# Fitting a minibinder to the sheet of a polyketide cyclase

An exposed β-sheet poses a chemical problem for a binder: greasy and charged side chains lie side by side, and covering the first kind risks taking water away from the second. The target here, a polyketide cyclase from Actinomycetes (possibly one domain of it), presents such a surface to a 70-residue helical minibinder.

Target sequence: MIEIARTRRTSSASASLFFERWCAIETHPEWAPSMEYFKLSEPFGVGARGVLKAVGGQESPFRITTVGPGFVYADTTELDGAELTVHHEAVEGLDGTEVTLSAWLDGPGEAQLAREMSDEVQHSLEHDLAALAALLES

Starting binder sequence: SEEEAEVERKAAKLVEQFKAEIEAAKASGSKARVRAVARKYMAKLRALPPVLSPARFELIILIEEEVKKQ

All structures and changes in binding described here are computed predictions, not measurements. Each design is made from the best design so far and compared with it. Residues belong to the binder unless marked as the target's.

## The sheet face and the target's N-terminus

Q: What happens with Leu45 to Ile, Leu52 to Ile and Ile61 to Val together? Leu45 in helix 2 grazes target Val91, Leu52 in the following loop grazes target Thr66, and Ile61 in helix 3 rests on target Phe71.

A: The design underperforms the start by a wide margin in silico, and the edits are dropped. No reliable bound arrangement emerges. Small changes in branching and length may disturb the interface or the binder's own core, but no single edit can be blamed.

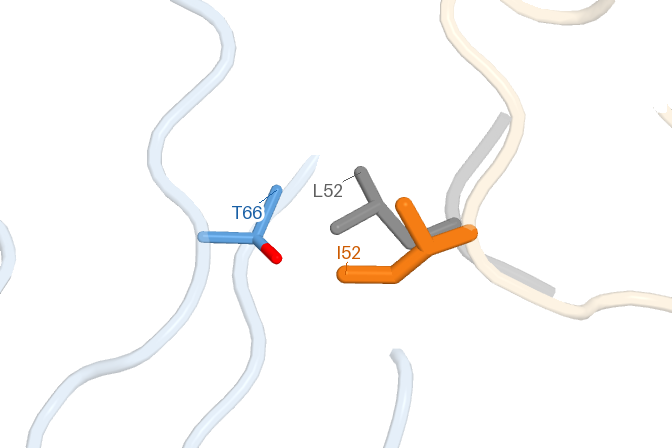
Leu52 to Ile near target Thr66, overlaid on the earlier design's pose, with the old side chain gray, the new one orange and the target's residues blue. Only one of the repeated predictions is pictured each time, with dashes for its possible hydrogen bonds; the text goes by what most predictions agree on, which may be fewer bonds.

Q: What does Glu3 to Arg do in helix 1, where the glutamate only brushes target Met1?

A: Predicted binding is about the same, so Glu3 stays. The arginine reaches target Trp104, but that added contact brings no evident benefit.

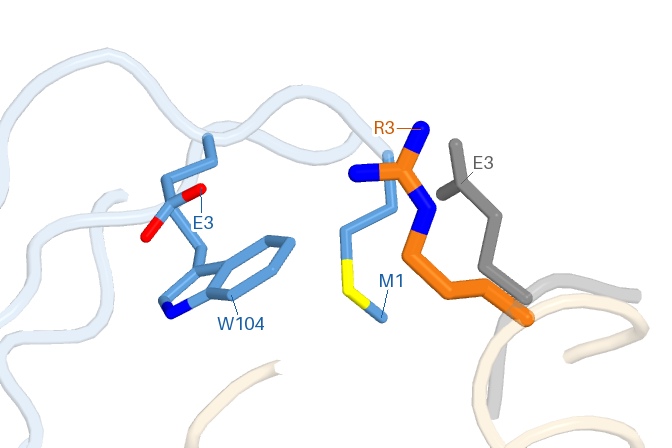
Glu3 to Arg, with target Met1, Glu3 and Trp104.

## The loop around target Leu94

Q: Val67 in helix 3 sits against target Gly93 and Leu94. How does Val67 to Met fare?

A: It brings a large predicted loss, and valine is kept. The binder can no longer be placed with confidence. A compact side chain may fit against this loop where the longer methionine cannot.

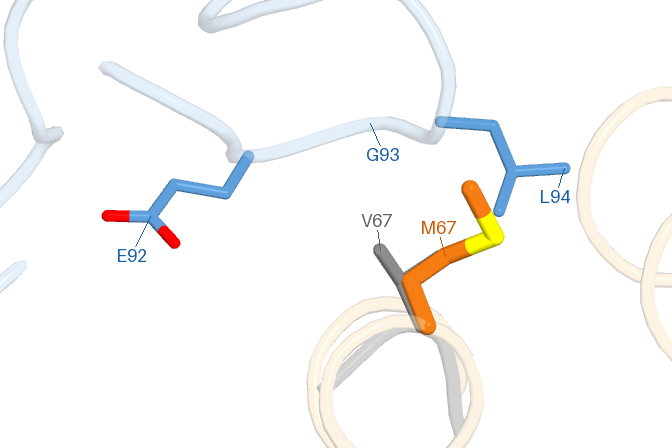
Val67 to Met, overlaid on the earlier design's pose, with target Glu92, Gly93 and Leu94.

Q: Arg35 in helix 2 lies against target Leu94. What follows from Arg35 to Ile?

A: This design underperforms heavily in silico and is set aside. With no dependable model of the complex, the cause is uncertain. Arginine may suit the spot because its long stem can reach the leucine while its charge stays in water.

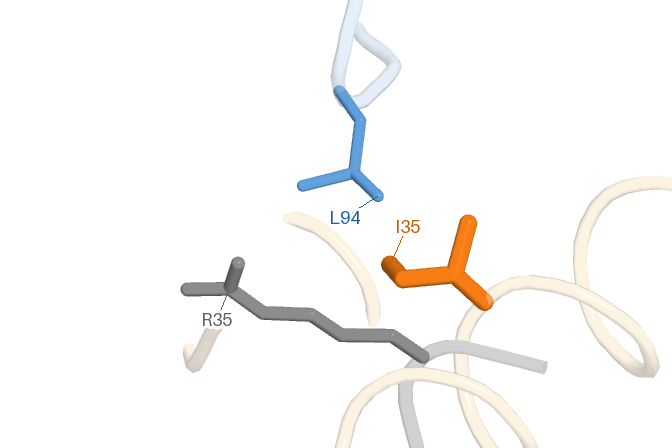
Arg35 to Ile beside target Leu94.

Q: Ala38, also in helix 2, makes no lasting contact with the target. What about Ala38 to Ile?

A: The predicted gain is large, and this becomes the best design so far. Ile38 meets target Leu94, probably filling a hydrophobic gap that alanine leaves open. The binder's loop also gains contacts: Pro50 touches target Ser102 and forms a backbone hydrogen bond with target Trp104, while Leu52 settles onto target Thr66.

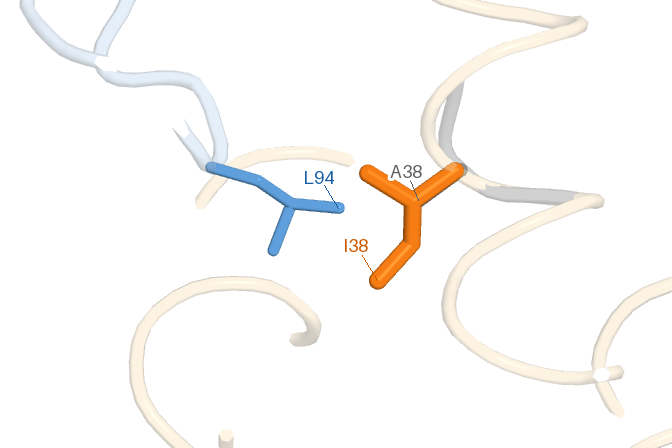
Ala38 to Ile beside target Leu94.

## Helix 3 and the patch around target Phe71

Q: What comes of combining Leu52 to Pro, Phe57 to Ile and Glu64 to Met? Leu52 touches target Thr66. In helix 3, Phe57 covers target Gly68, Phe71 and Val72, and Glu64 lies against target Phe71 and the like-charged target Glu92.

A: The combination outperforms the best design so far in silico, and all three edits carry forward. Pro52 touches target Thr66 and His87, Ile57 retains only target Phe71, and Met64 spans target Phe71, Val91 and Glu92. Trading charge repulsion for nonpolar contact at position 64 is a plausible benefit, though this design does not isolate it.

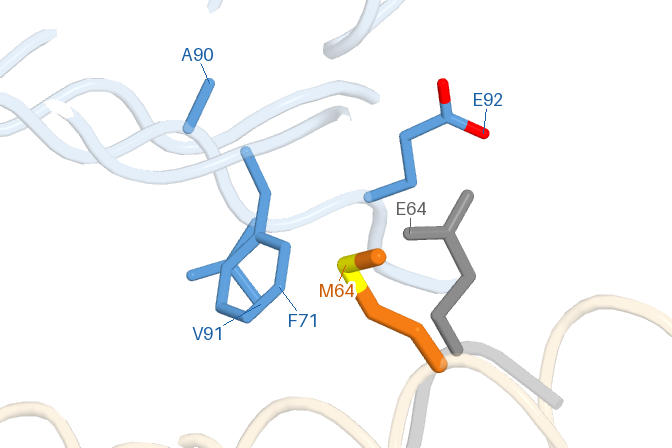
Glu64 to Met, with target Phe71, Ala90, Val91 and Glu92.

Q: With Met64 lying across target Phe71, Val91 and Glu92, what is the effect of Met64 to Val?

A: There is a predicted loss, so methionine remains. Valine only skims target Val91 and Glu92 and loses target Phe71, which suggests that nonpolar character is not enough here without length.

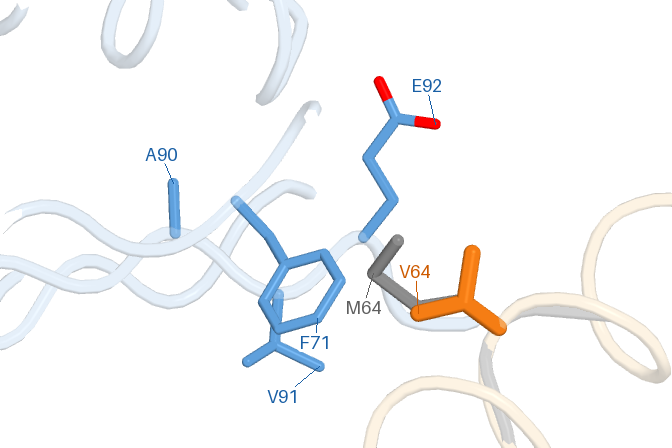
Met64 to Val, with target Phe71, Ala90, Val91 and Glu92.

Q: Ile57 contacts only target Phe71. How does Ile57 to Phe, the starting residue, compare?

A: It gives a predicted gain and is adopted. The ring spreads over target Thr66, Phe71, Val72 and His87, and Ile60 picks up target Glu89. That broader coverage apparently outweighs the contacts lost between Ser1 and target Met1, Pro49 and target Trp104, and the Pro50 backbone and target Ser102. The earlier triple edit therefore seems to have advanced in spite of Ile57.

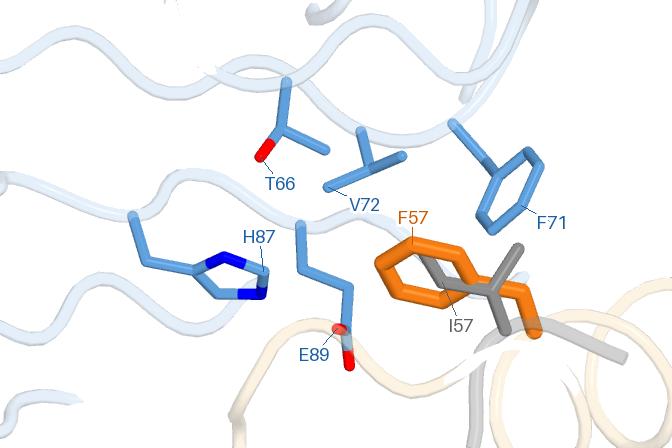
Ile57 to Phe, with target Thr66, Phe71, Val72, His87 and Glu89.

## Charged and nonpolar neighbours across the sheet

Q: Val51 in the loop leans on target Trp104, and Arg56 in helix 3 forms a salt bridge with target Glu89. What do Val51 to Asp and Arg56 to Tyr do together?

A: The pair underperforms greatly in silico and is discarded. Asp51 has no stable partner, and Tyr56 replaces the salt bridge with packing and a hydrogen bond to target Glu89. Glu4, Phe57 and Met64 each lose contact as well, with target Met1, His87 and Glu92 respectively. Uncovering the tryptophan, removing the charge pair, or both could be responsible.

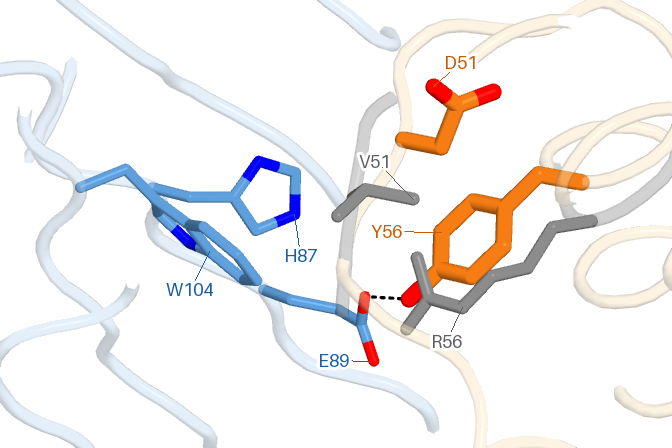
Arg56 to Tyr and Val51 to Asp, with target His87, Glu89 and Trp104.

Q: Met42 in helix 2 contacts target Val91 and Glu98, while Pro50 nestles among target Arg6, Thr100 and Trp104. What about Met42 to Asn with Pro50 to Glu?

A: A large predicted loss follows, and neither edit is kept. Asn42 hardly reaches target Val91 and Gly93. Glu50 touches target Thr100 and pairs with target Arg6, but also approaches the negative target Glu89. Elsewhere, Glu4 leaves target Met1 and Arg46 leaves target Arg8. The new salt bridge probably cannot repay the lost packing and added repulsion.

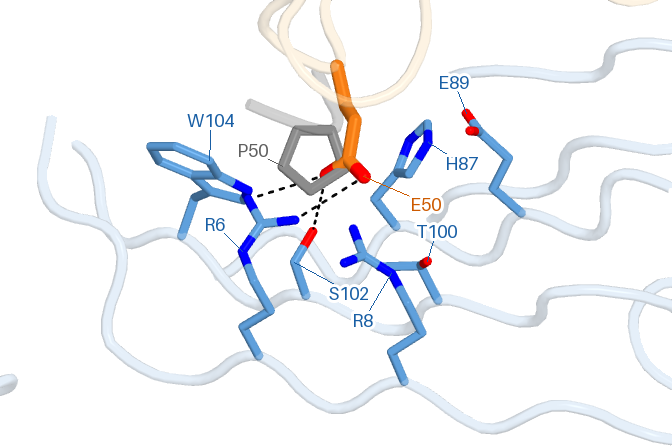
Pro50 to Glu, with target Arg6, Glu89, Thr100 and Trp104 among the surrounding residues.

Q: How does Met64 to Arg fare, given that the methionine covers target Phe71, Val91 and Glu92?

A: It underperforms in silico, leaving Met64 in place. Arginine makes only glancing contact with target Pro69, Gly70 and Phe71, and forms no salt bridge with target Glu92. Taken with the valine result, this suggests that the position needs both reach and a nonpolar tip.

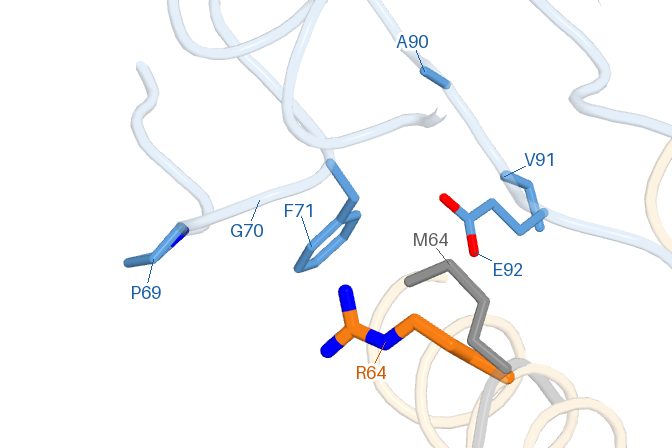
Met64 to Arg, with target Pro69, Gly70, Phe71, Val91 and Glu92.

Q: Arg46 in helix 2 lies along target Arg8 and makes a salt bridge with target Glu98, and Phe57 covers target Thr66, Phe71, Val72 and His87. What results from Arg46 to His with Phe57 to Thr?

A: The result is a predicted loss, and both edits are dropped. His46 keeps target Arg8 but loses the salt bridge, and Thr57 holds only target Phe71. Met42 and Ile60 lose some packing, while Glu3 and Pro49 gain some. The shrunken coverage at position 57 echoes the isoleucine variant, although either edit may contribute.

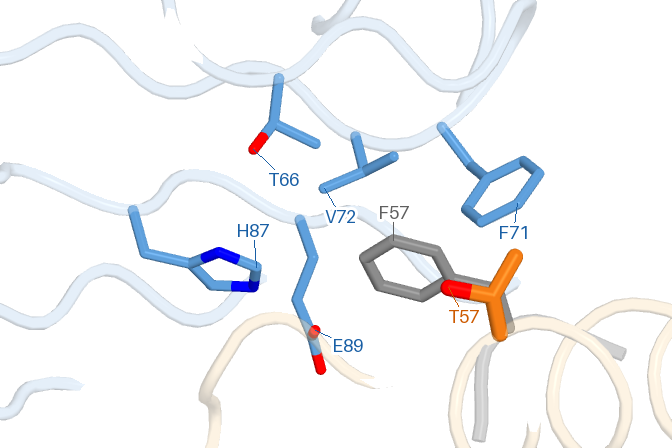
Phe57 to Thr, with target Thr66, Phe71, Val72, His87 and Glu89.

## Around target Met1, His87 and Trp104

Q: Glu3 brushes target Met1, and Pro52 now only grazes target Thr66 and His87. What happens with Glu3 to Val and Pro52 to Ala?

A: This design outperforms in silico and becomes the best design so far. Val3 rests on target Met1 and Trp104, while Ala52 keeps the proline's faint contacts. Ser1 regains target Met1, Pro49 regains target Trp104, and Pro50 recovers its backbone hydrogen bond to target Ser102, though Ile60 loses target Glu89. Nonpolar packing at position 3 may help, as may a less constrained loop, but the two effects are not separated.

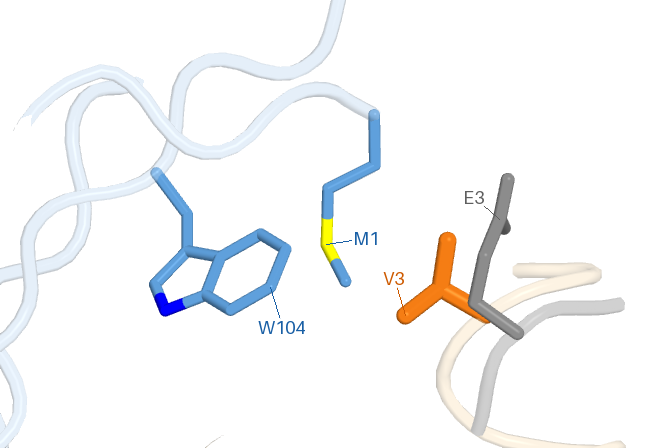
Glu3 to Val, with target Met1 and Trp104.

Q: Ala5 in helix 1 has no regular target partner. Pro50 touches target Arg6, Thr100 and Ser102, with backbone hydrogen bonds to target Ser102 and Trp104. What do Ala5 to Glu and Pro50 to Ala change?

A: The design comes out about level in silico and is not adopted. Glu5 also finds no partner. Ala50 gives up the ring's packing but keeps both hydrogen bonds, and Val51 gains target Met1. The backbone at position 50 may matter more than the ring.

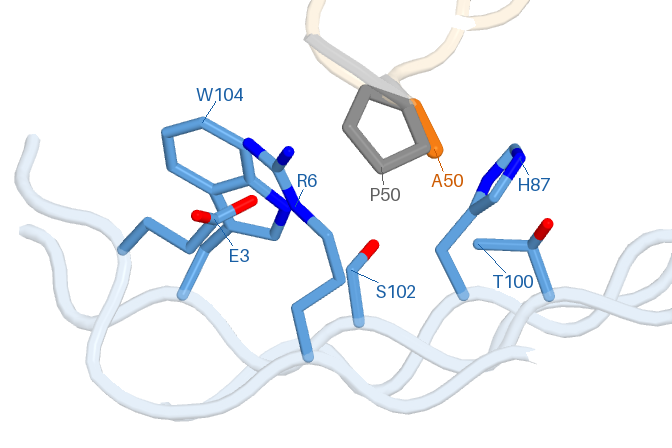
Pro50 to Ala, with target Arg6, Thr100, Ser102 and Trp104 among its neighbours.

Q: Val51 rests against target Trp104. What does Val51 to Leu do?

A: There is no clear predicted change, so valine stays. Leucine contacts the same tryptophan, suggesting that either aliphatic side chain can cover it.

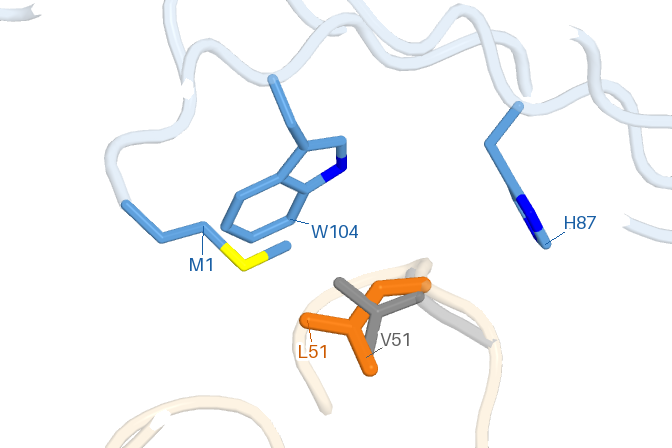
Val51 to Leu, with target Met1, His87 and Trp104.

Q: Phe57 lies over target Thr66, Phe71, Val72 and His87. How does Phe57 to Tyr compare?

A: The two are roughly tied in silico, and phenylalanine is retained. Tyrosine keeps those contacts and adds a hydrogen bond to target His87, while a Pro50 backbone hydrogen bond shifts from target Trp104 to target His87. The ring probably does the work, with the hydroxyl's new bond merely replacing one to water.

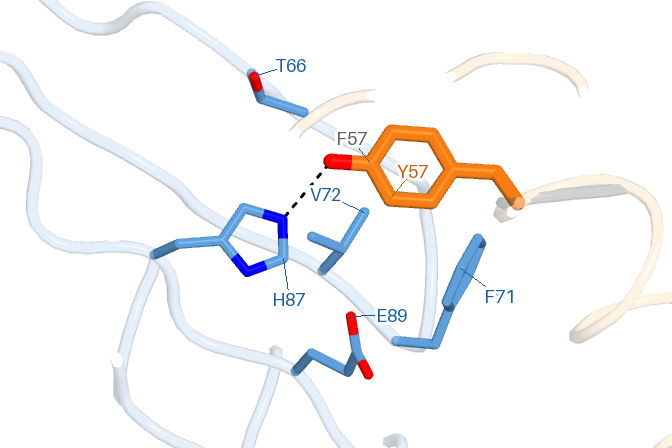
Phe57 to Tyr, with target Thr66, Phe71, Val72, His87 and Glu89.

Q: Val3 touches target Met1 and Trp104. What is the effect of Val3 to Phe?

A: Predicted binding is essentially unchanged, and Val3 remains. The ring meets the same partners, Ile60 gains target Glu89, and Ser1 loses target Met1. Extra bulk seems to add little here.

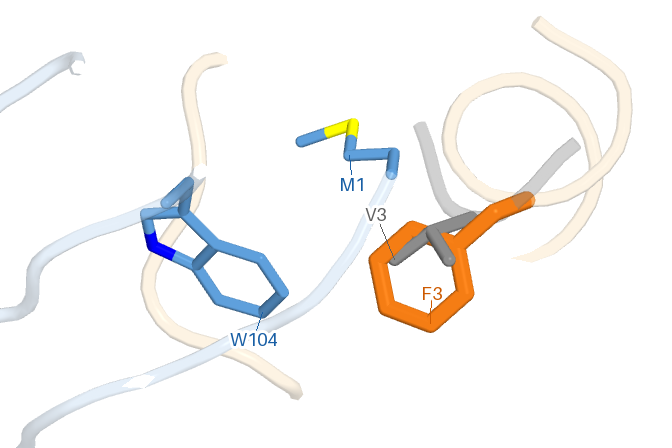
Val3 to Phe, with target Met1 and Trp104.

## The interface as a whole

The best design overall differs from the start by Glu3 to Val, Ala38 to Ile, Leu52 to Ala and Glu64 to Met. It far outperforms the start in silico, and its interface is predicted with confidence.

Its sequence: SEVEAEVERKAAKLVEQFKAEIEAAKASGSKARVRAVIRKYMAKLRALPPVASPARFELIILIMEEVKKQ

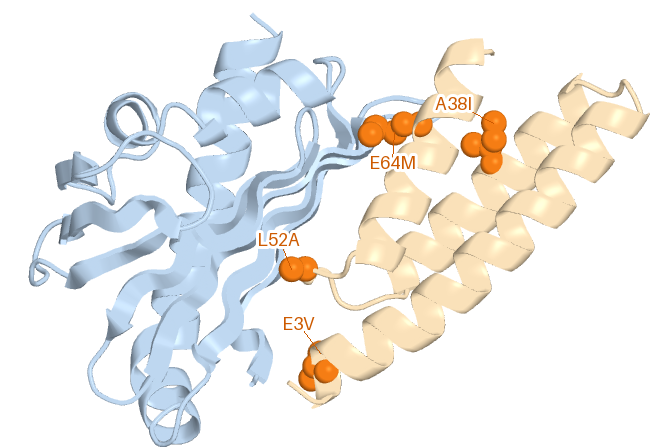
The whole final complex, with the target pale blue, the binder pale orange and the side chains that differ from the start as orange spheres.

The predictions favor a binder that covers the target's exposed nonpolar residues with side chains of matching reach. Around target Leu94, that means isoleucine at 38, the long arginine at 35 and compact valine at 67. Around target Phe71 and Val91, it means an aromatic ring at 57, either phenylalanine or tyrosine, and a long nonpolar side chain such as methionine at 64. Near target Trp104, valine suffices at 3 and 51, and position 50 supplies backbone hydrogen bonds as either proline or alanine.

The predictions also favor keeping Met42, Leu45 and Ile61, along with the salt bridges from Arg46 to target Glu98 and from Arg56 to target Glu89, although that evidence comes only from combined edits. They argue against shortening the side chains at 35, 57 or 64, against methionine at 67 and against arginine at 64. Less directly, they warn against acidic residues at 50 and 51, and against giving up nonpolar packing for the sake of a new polar contact.